# Reviewing a nanobody against a gamma-butyrobetaine hydroxylase-like domain

This site asks a binder to handle two kinds of chemistry at once. Its helices carry tyrosines, whose rings offer packing surface, among acidic and basic side chains that need water or a polar partner, while neighbouring loops add prolines and more charge. The target is a bacterial gamma-butyrobetaine hydroxylase-like N-terminal domain-containing protein, and the binder is a nanobody of 117 residues. All structures and outcomes here are computed, and none has been checked by experiment.

Target sequence: MTTVTPSKIKLHRKSCVLEVEFGEQSYHLKAEYLRVYSPSAEVKGHGPGEEVLQLNKENVAITGIEPLGNYAIKLIYSDGHDSGIYSWGYLKELGENYEANWADYLERVEKHKTEQAEAEATKDVSAVKWVNPN

Starting nanobody: QLQLVESGGGLVQAGGSMRLSCAASGFTDIRFMGWHRQAPGKQRELVAKIIGDTTPYDDSVKGRFTISRDNTKNTVYLQMNSLKVEDTAVYYCAAGRYPTSLGSLYWGQGTQVTVSS

The predicted pose of the binder on its target:
Amino acid sequence: MTTVTPSKIKLHRKSCVLEVEFGEQSYHLKAEYLRVYSPSAEVKGHGPGEEVLQLNKENVAITGIEPLGNYAIKLIYSDGHDSGIYSWGYLKELGENYEANWADYLERVEKHKTEQAEAEATKDVSAVKWVNPN
Amino acid sequence: QLQLVESGGGLVQAGGSMRLSCAASGFTDIRFMGWHRQAPGKQRELVAKIIGDTTPYDDSVKGRFTISRDNTKNTVYLQMNSLKVEDTAVYYCAAGRYPTSLGSLYWGQGTQVTVSS
């Protein structure tokens, strides 16, 4: 990827927003969004197609920013997550696709909730306890 | 089971137009589709993609190339206008089942586009 270096990175602690500027384009990225799309093993999972849906991150804040060379930052979160290294290219991708990625995340969350509700309903029906006849 | 099939490549004169197509089969949960290209001696690079309502383009093709999608058929198109010799490359269809680049990409076999002067 051709390197695009941000001209500004600013953490807005009150609003829980990371501001990242690339040339004349400015992106305001909520901490929850960055957390659920963190480029870490916790999110990537154990291989292709095994990405892990991140839930219950609505109250997560960014508590620290560490530069890594000239190509990335590490974000440190209030839930203890600190393994995401955000390249400049990835931050730009997240900014450019913010609305679509967020809508996709919410859709995946709603699908997950529906599947959980269906599983609980099936479990209740099949909660008849078998007594081992031995 | 998962397949991406490109079509539409070939030889065209500079200033001309060409339309590439890519059909996905065996996928049930595609989150985005797009096109990459690889010129001789260079790394494979994103040309354009569709994710939701967003269509990012590489700066070198903005205004000349248009990506579109037929949502009913899991098919993506790349309309290439005002072609230049530097657009010569193998063009690869790509699909992702995860919305960001954290996920793996699935690739087609590629189709050669050659722009002659």

Numbering runs sequentially along each chain and follows no antibody scheme. At the start, the binder's CDR3 loop, from Tyr98 to Ser104, lies against the target's tyrosines and nearby loops. Arg31 in CDR1 pairs with target Asp104 and Glu107, and Ile51 in CDR2 rests on target Ala100. Each round alters the incumbent, the best design so far, and is judged against it.

## 1. T54L, L102F and S104A

Together, T54L, L102F and S104A rank far worse than the start. Binder Thr54 in CDR2 only grazes target Glu96, Asn97 and Ala100. In CDR3, Leu102 sits against target Pro39, Lys44 and Tyr90, and Ser104 meets target Pro48. The variant cannot be placed reliably, so its contacts are unknown. A rigid phenyl ring may fit poorly where leucine sits, but the three effects cannot be separated.

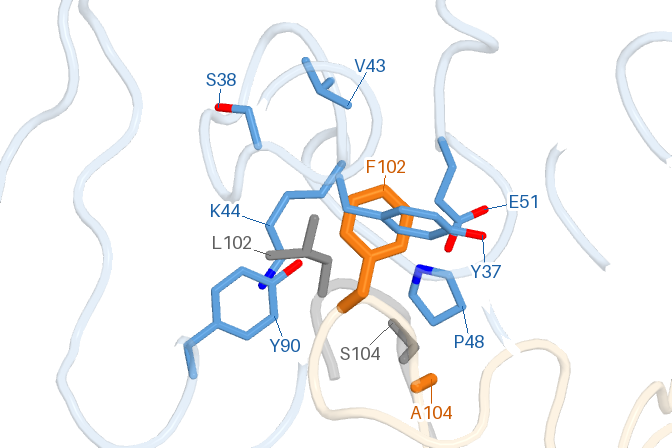
L102F and S104A, with old side chains in gray, new ones in orange and target residues, including Lys44, Pro48 and Tyr90, in blue. Only one of the repeated predictions is pictured each time, with dashes for its possible hydrogen bonds; the text counts only contacts that most of the models share.

## 2. T28S, D53K and P56L

The combination T28S, D53K and P56L ranks better and becomes the incumbent. Binder positions 28 in CDR1 and 53 in CDR2 hold no steady contact before or after, and Leu56 brushes target Asn97 just as Pro56 does. The contacts therefore do not explain the gain. Exchanging an acid for a base may suit the target's nearby carboxylates, though no substitution can be credited alone.

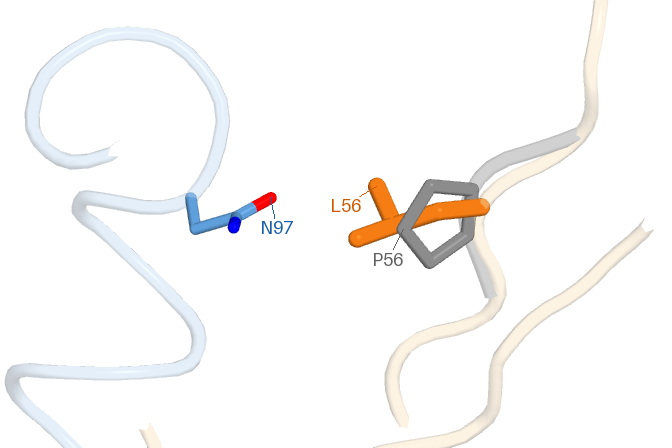
P56L beside target Asn97, with the old binder laid onto the new pose.

## 3. P99G

P99G is predicted to be very harmful. Pro99 in the binder's CDR3 nestles against target Tyr37, Asp104 and Arg108, whereas the glycine variant has no dependable bound structure. Proline supplies a compact nonpolar ring and restrains the backbone. Glycine gives up both, which probably costs packing and loosens the loop.

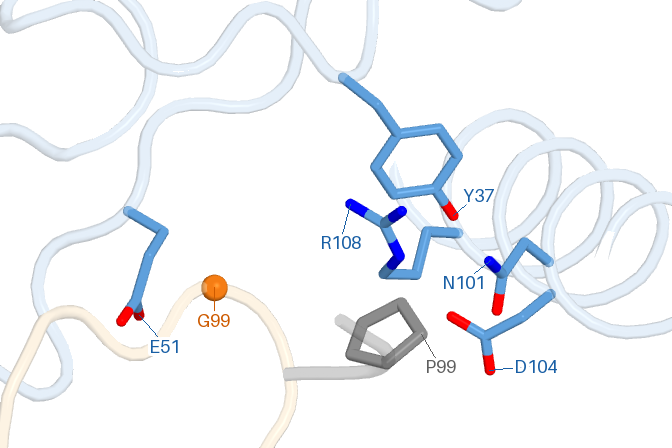
P99G near target Tyr37, Asp104 and Arg108, with the variant laid onto the earlier design's pose.

## 4. T100F

T100F makes a much poorer predicted binder. Binder Thr100 lies against target Tyr37 and Tyr90 and hydrogen-bonds to the latter. With phenylalanine, the model finds no convincing placement. The large ring has no hydroxyl and plausibly crowds a space already bordered by aromatic side chains.

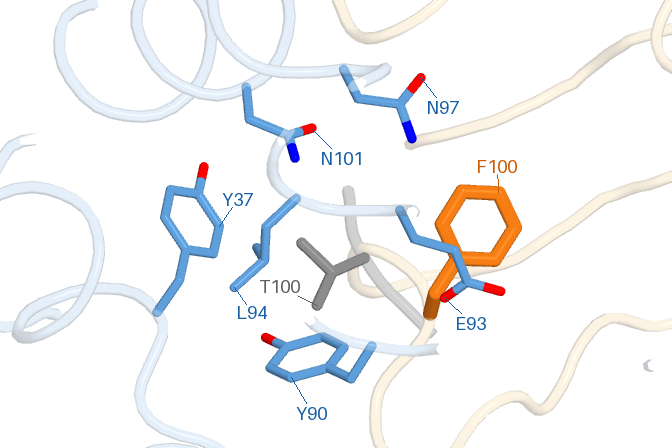
T100F among target Tyr37, Tyr90, Glu93 and Leu94.

## 5. R31N, S101Y and L102R

With R31N, S101Y and L102R, the nanobody is far less likely to bind, by the model. In the incumbent, Arg31 forms salt bridges with target Asp104 and Glu107 while lying against the like-charged Arg108. Binder Ser101 hydrogen-bonds to target Glu93 through backbone and side chain, and binder Leu102 covers target Pro39 and Tyr90.

No trustworthy pose emerges for the variant. It removes a charge, replaces a small donor with a bulky ring and puts a charge on a nonpolar patch, any of which could contribute.

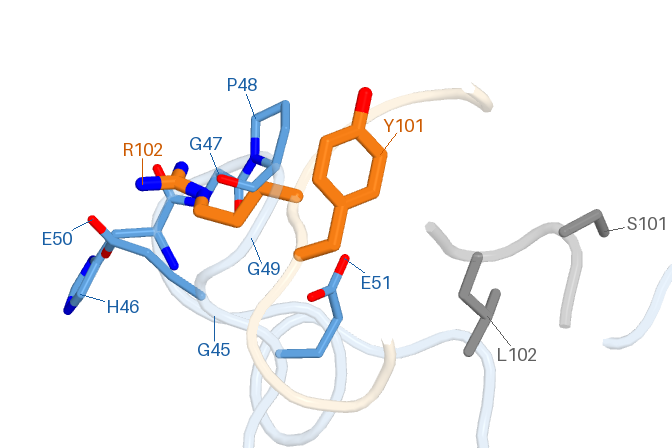
L102R and S101Y with the target stretch from Gly45 to Glu51, the variant laid onto the earlier design's pose.

## 6. G103D

G103D is predicted to weaken binding greatly. Gly103 in CDR3 only skims target Glu51, and the aspartate finds no lasting partner. The pose shifts: binder Lys49 and Ile51 gain contact with target Asn97, but Pro99 loses its packing against target Asp104 and Arg108, and Thr100 comes away from target Tyr37. Repulsion from Glu51 may be responsible, or the loop may need a backbone shape that glycine adopts easily. A residue with little contact can still matter to its neighbours.

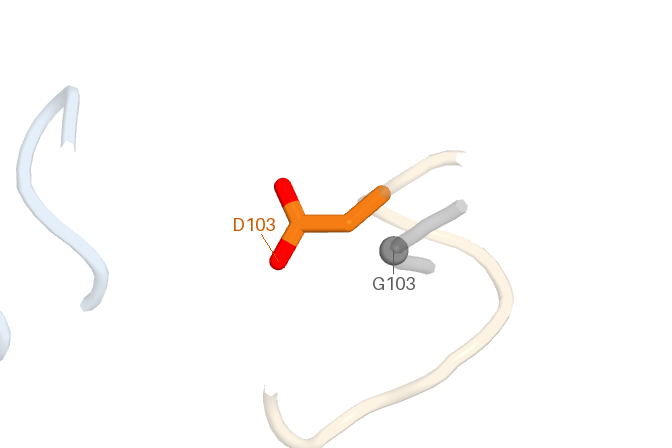
G103D, with the old binder laid onto the new pose and no target residue close enough to draw.

## 7. P99H

P99H ranks far below the incumbent. Histidine replaces the proline that fits against target Tyr37, Asp104 and Arg108, and the model cannot settle on a complex. Since both a smaller and a larger residue fare badly, proline's particular shape and backbone restraint seem to be what counts.

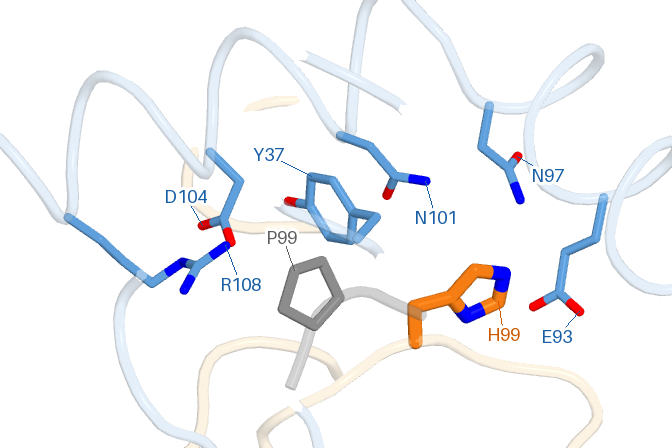
P99H with target Tyr37, Asn101, Asp104 and Arg108.

## 8. Y98P

Y98P yields a far poorer predicted binder. Binder Tyr98 lies against target Tyr37 and Glu51, while proline makes only glancing contact with target Tyr37, Asn101 and Asp104. The nanobody shifts, gaining hydrogen bonds from Lys49 to target Asn97 and from Thr100 to target Glu93, but Pro99 and Thr100 lose the same packing as in round 6. The new polar contacts apparently do not repay the loss of the ring and the loop's seating.

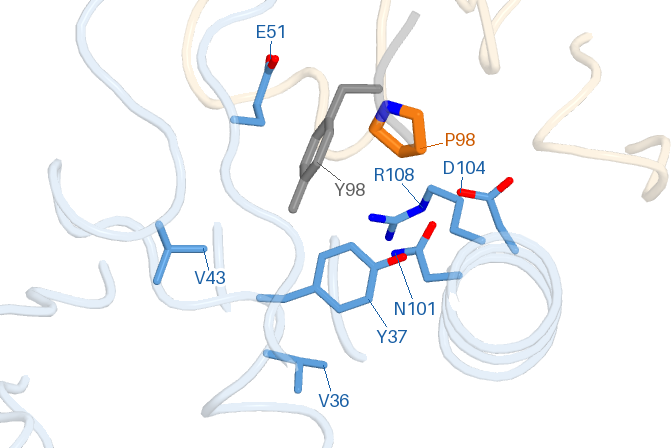
Y98P with target Tyr37, Glu51, Asn101 and Asp104.

## 9. I51W, P99K and T100L

The set I51W, P99K and T100L is predicted to be severely harmful. Tryptophan adds bulk where binder Ile51 meets target Ala100. Lysine replaces the proline ring with a flexible positive chain at a position beside target Arg108, and leucine lacks the hydroxyl that Thr100 offers target Tyr90. The new contacts cannot be modelled with confidence. The result agrees with earlier rounds at positions 99 and 100, but says little about Trp51 itself.

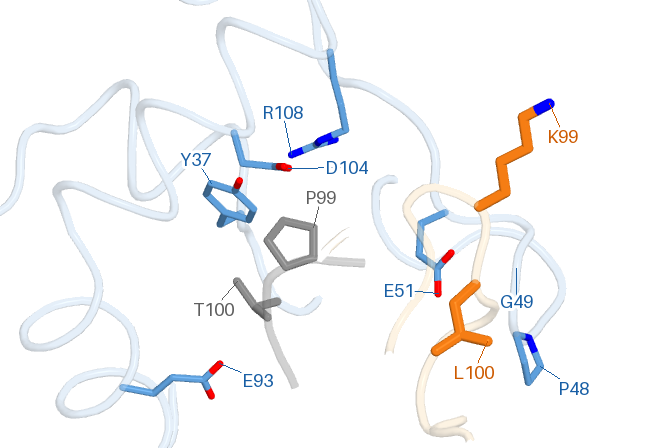
P99K and T100L with target Tyr37, Glu93, Asp104 and Arg108, the variant laid onto the earlier design's pose.

## 10. Y98R

By the model, Y98R leaves the nanobody much less likely to bind. The tyrosine packs against target Tyr37 and Glu51, and the arginine variant has no reliable placement. Although arginine could in principle pair with Glu51, a broad aromatic face appears more valuable here than an opposite charge.

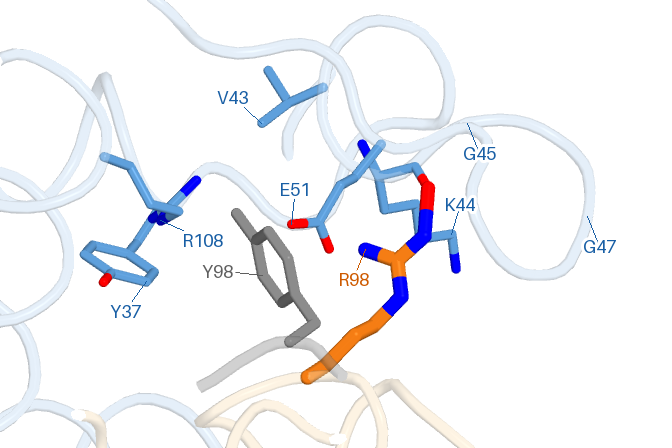
Y98R near target Tyr37, Lys44, Glu51 and Arg108.

## 11. Y98L, L102R and S104G

Y98L, L102R and S104G together rank far worse. Binder Leu98 keeps contact with target Glu51 but loses Tyr37. Arg102 still lies on target Pro39 and Tyr90 and adds a hydrogen bond to Ser87, while Gly104 only brushes target Pro48 and Glu51.

Elsewhere, binder Lys49 gains a salt bridge to target Glu93, binder Arg97 meets target Gly49, and Pro99 trades target Arg108 for Asn101. Added contacts thus need not mean a better design. Lost packing at positions 98 and 99 is a plausible cause, though this round isolates none.

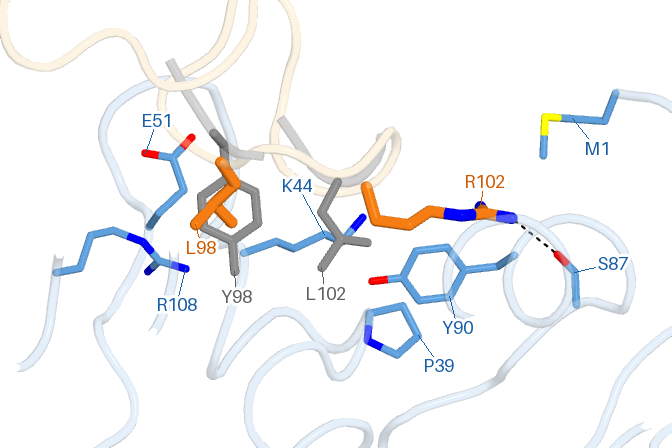
L102R and Y98L with target Pro39, Glu51, Ser87 and Tyr90.

## 12. F32Y

F32Y is predicted to be helpful and is carried forward alongside the round 2 substitutions. Neither ring at this CDR1 position makes steady contact with the target, but binder Ile51 now also rests against target Asn97. The added hydroxyl may act indirectly, perhaps by adjusting how the binder's loops sit together.

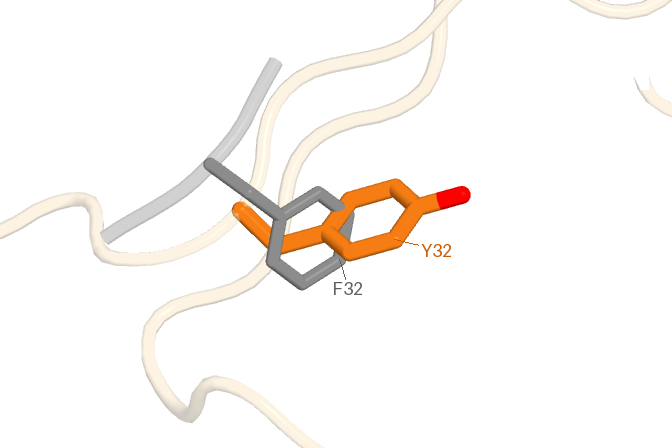
F32Y, with no target residue near enough to be shown.

## 13. T100S

T100S is predicted to weaken binding sharply relative to the new incumbent. Threonine packs against target Tyr37 and Tyr90 and hydrogen-bonds to Tyr90, whereas serine merely grazes target Tyr90, Glu93 and Asn101. A new contact between binder Lys53 and target Glu107 does not compensate. Serine keeps the hydroxyl and lacks only a methyl group, which suggests that the methyl both fills space and holds the hydroxyl in position.

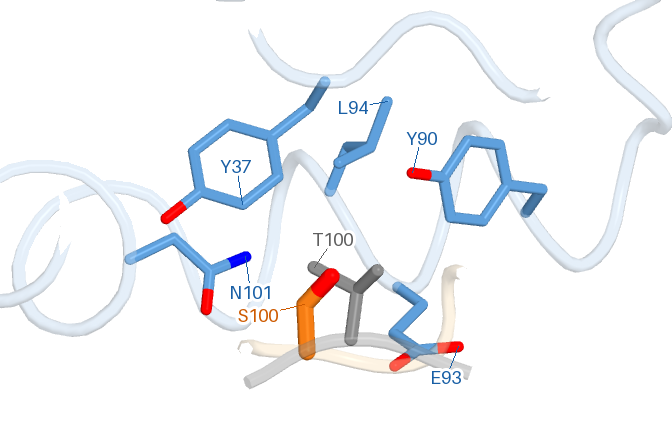
T100S with target Tyr37, Tyr90, Glu93 and Asn101.

## 14. S104R

S104R gives a better predicted binder, which becomes the incumbent. By this stage binder Ser104 has only a light touch on target Pro48, and arginine packs against that ring. Its long side chain probably supplies reach and surface that serine lacks. No salt bridge appears for it, so the contacts point to packing more than to charge pairing.

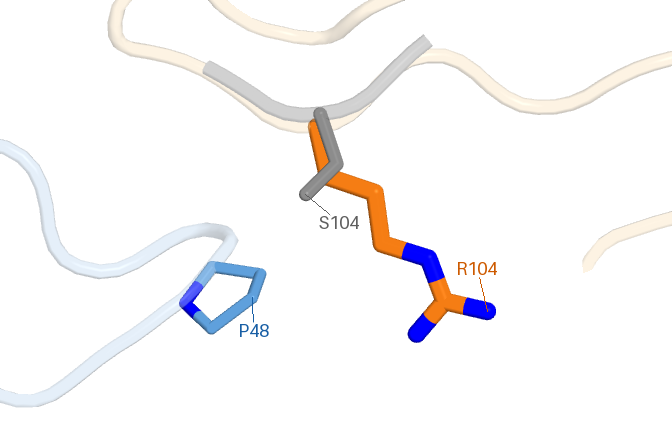
S104R beside target Pro48.

## 15. Y98R

Y98R, now in a binder carrying Tyr32 and Arg104, again ranks far worse. This time a pose is available: Arg98 lies against target Lys44 and Glu51 and hydrogen-bonds to the Lys44 backbone, but lacks tyrosine's contact with target Tyr37. Also lost are the salt bridge from binder Asp29 to target Lys111, the packing of Pro99 against target Arg108 and the hydrogen bond from Thr100 to target Tyr90. Tyr98 seems to help position the wider interface.

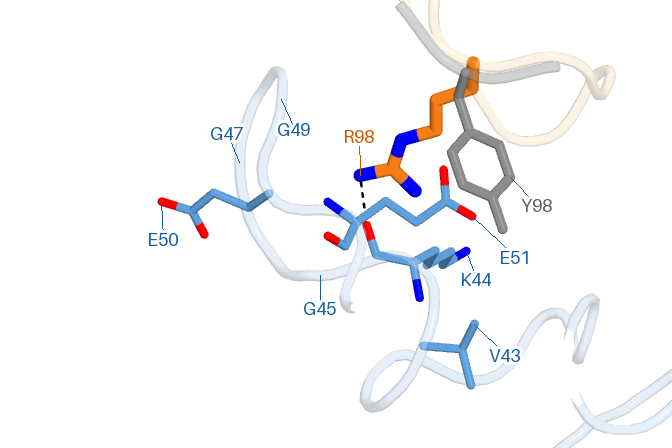
Y98R with target Val43, Lys44 and Glu51.

## The best design and what the target favors

The round 14 design is the best overall. It carries T28S, F32Y, D53K, P56L and S104R, ranks far better than the start and has a confidently predicted interface.

Final nanobody: QLQLVESGGGLVQAGGSMRLSCAASGFSDIRYMGWHRQAPGKQRELVAKIIGKTTLYDDSVKGRFTISRDNTKNTVYLQMNSLKVEDTAVYYCAAGRYPTSLGRLYWGQGTQVTVSS

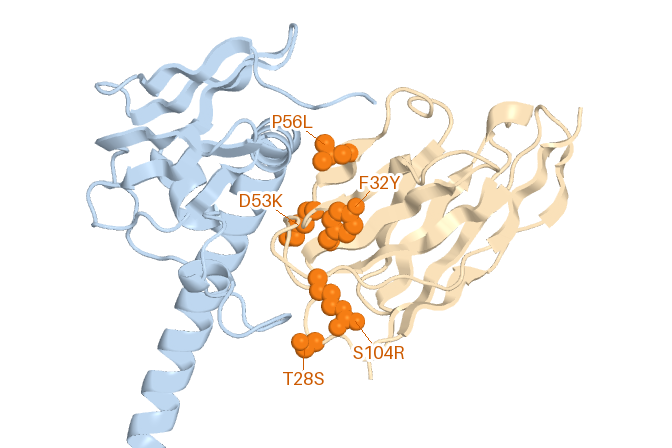
The whole final complex, with the target in pale blue, the binder in pale orange and side chains that differ from the start as orange spheres.

The predictions favor a closely fitted CDR3 around target Tyr37 and Tyr90. The clearest preferences in the binder are tyrosine's ring at 98, proline at 99, threonine with both methyl and hydroxyl at 100, and glycine at 103. Position 104 benefits from a long side chain, arginine, that reaches target Pro48. A small donor at 101 for target Glu93 and leucine at 102 for target Pro39 and Tyr90 are reasonable to keep, although they are varied only in combinations.

Around this core, the modelled interface matches charges: binder Arg31 with target Asp104 and Glu107, binder Lys53 with Glu107, and binder Asp29 with target Lys111. In CDR2, Lys49, Ile51 and Thr54 cover the target's Asn97 and Ala100 patch. None of these binder residues is tested alone.

The predicted gains come from the edge of the interface and from residues without steady contact. The predictions argue against resizing positions 99 and 100, putting an acid at 103, or trading packing against target Tyr37 for extra polar contacts elsewhere.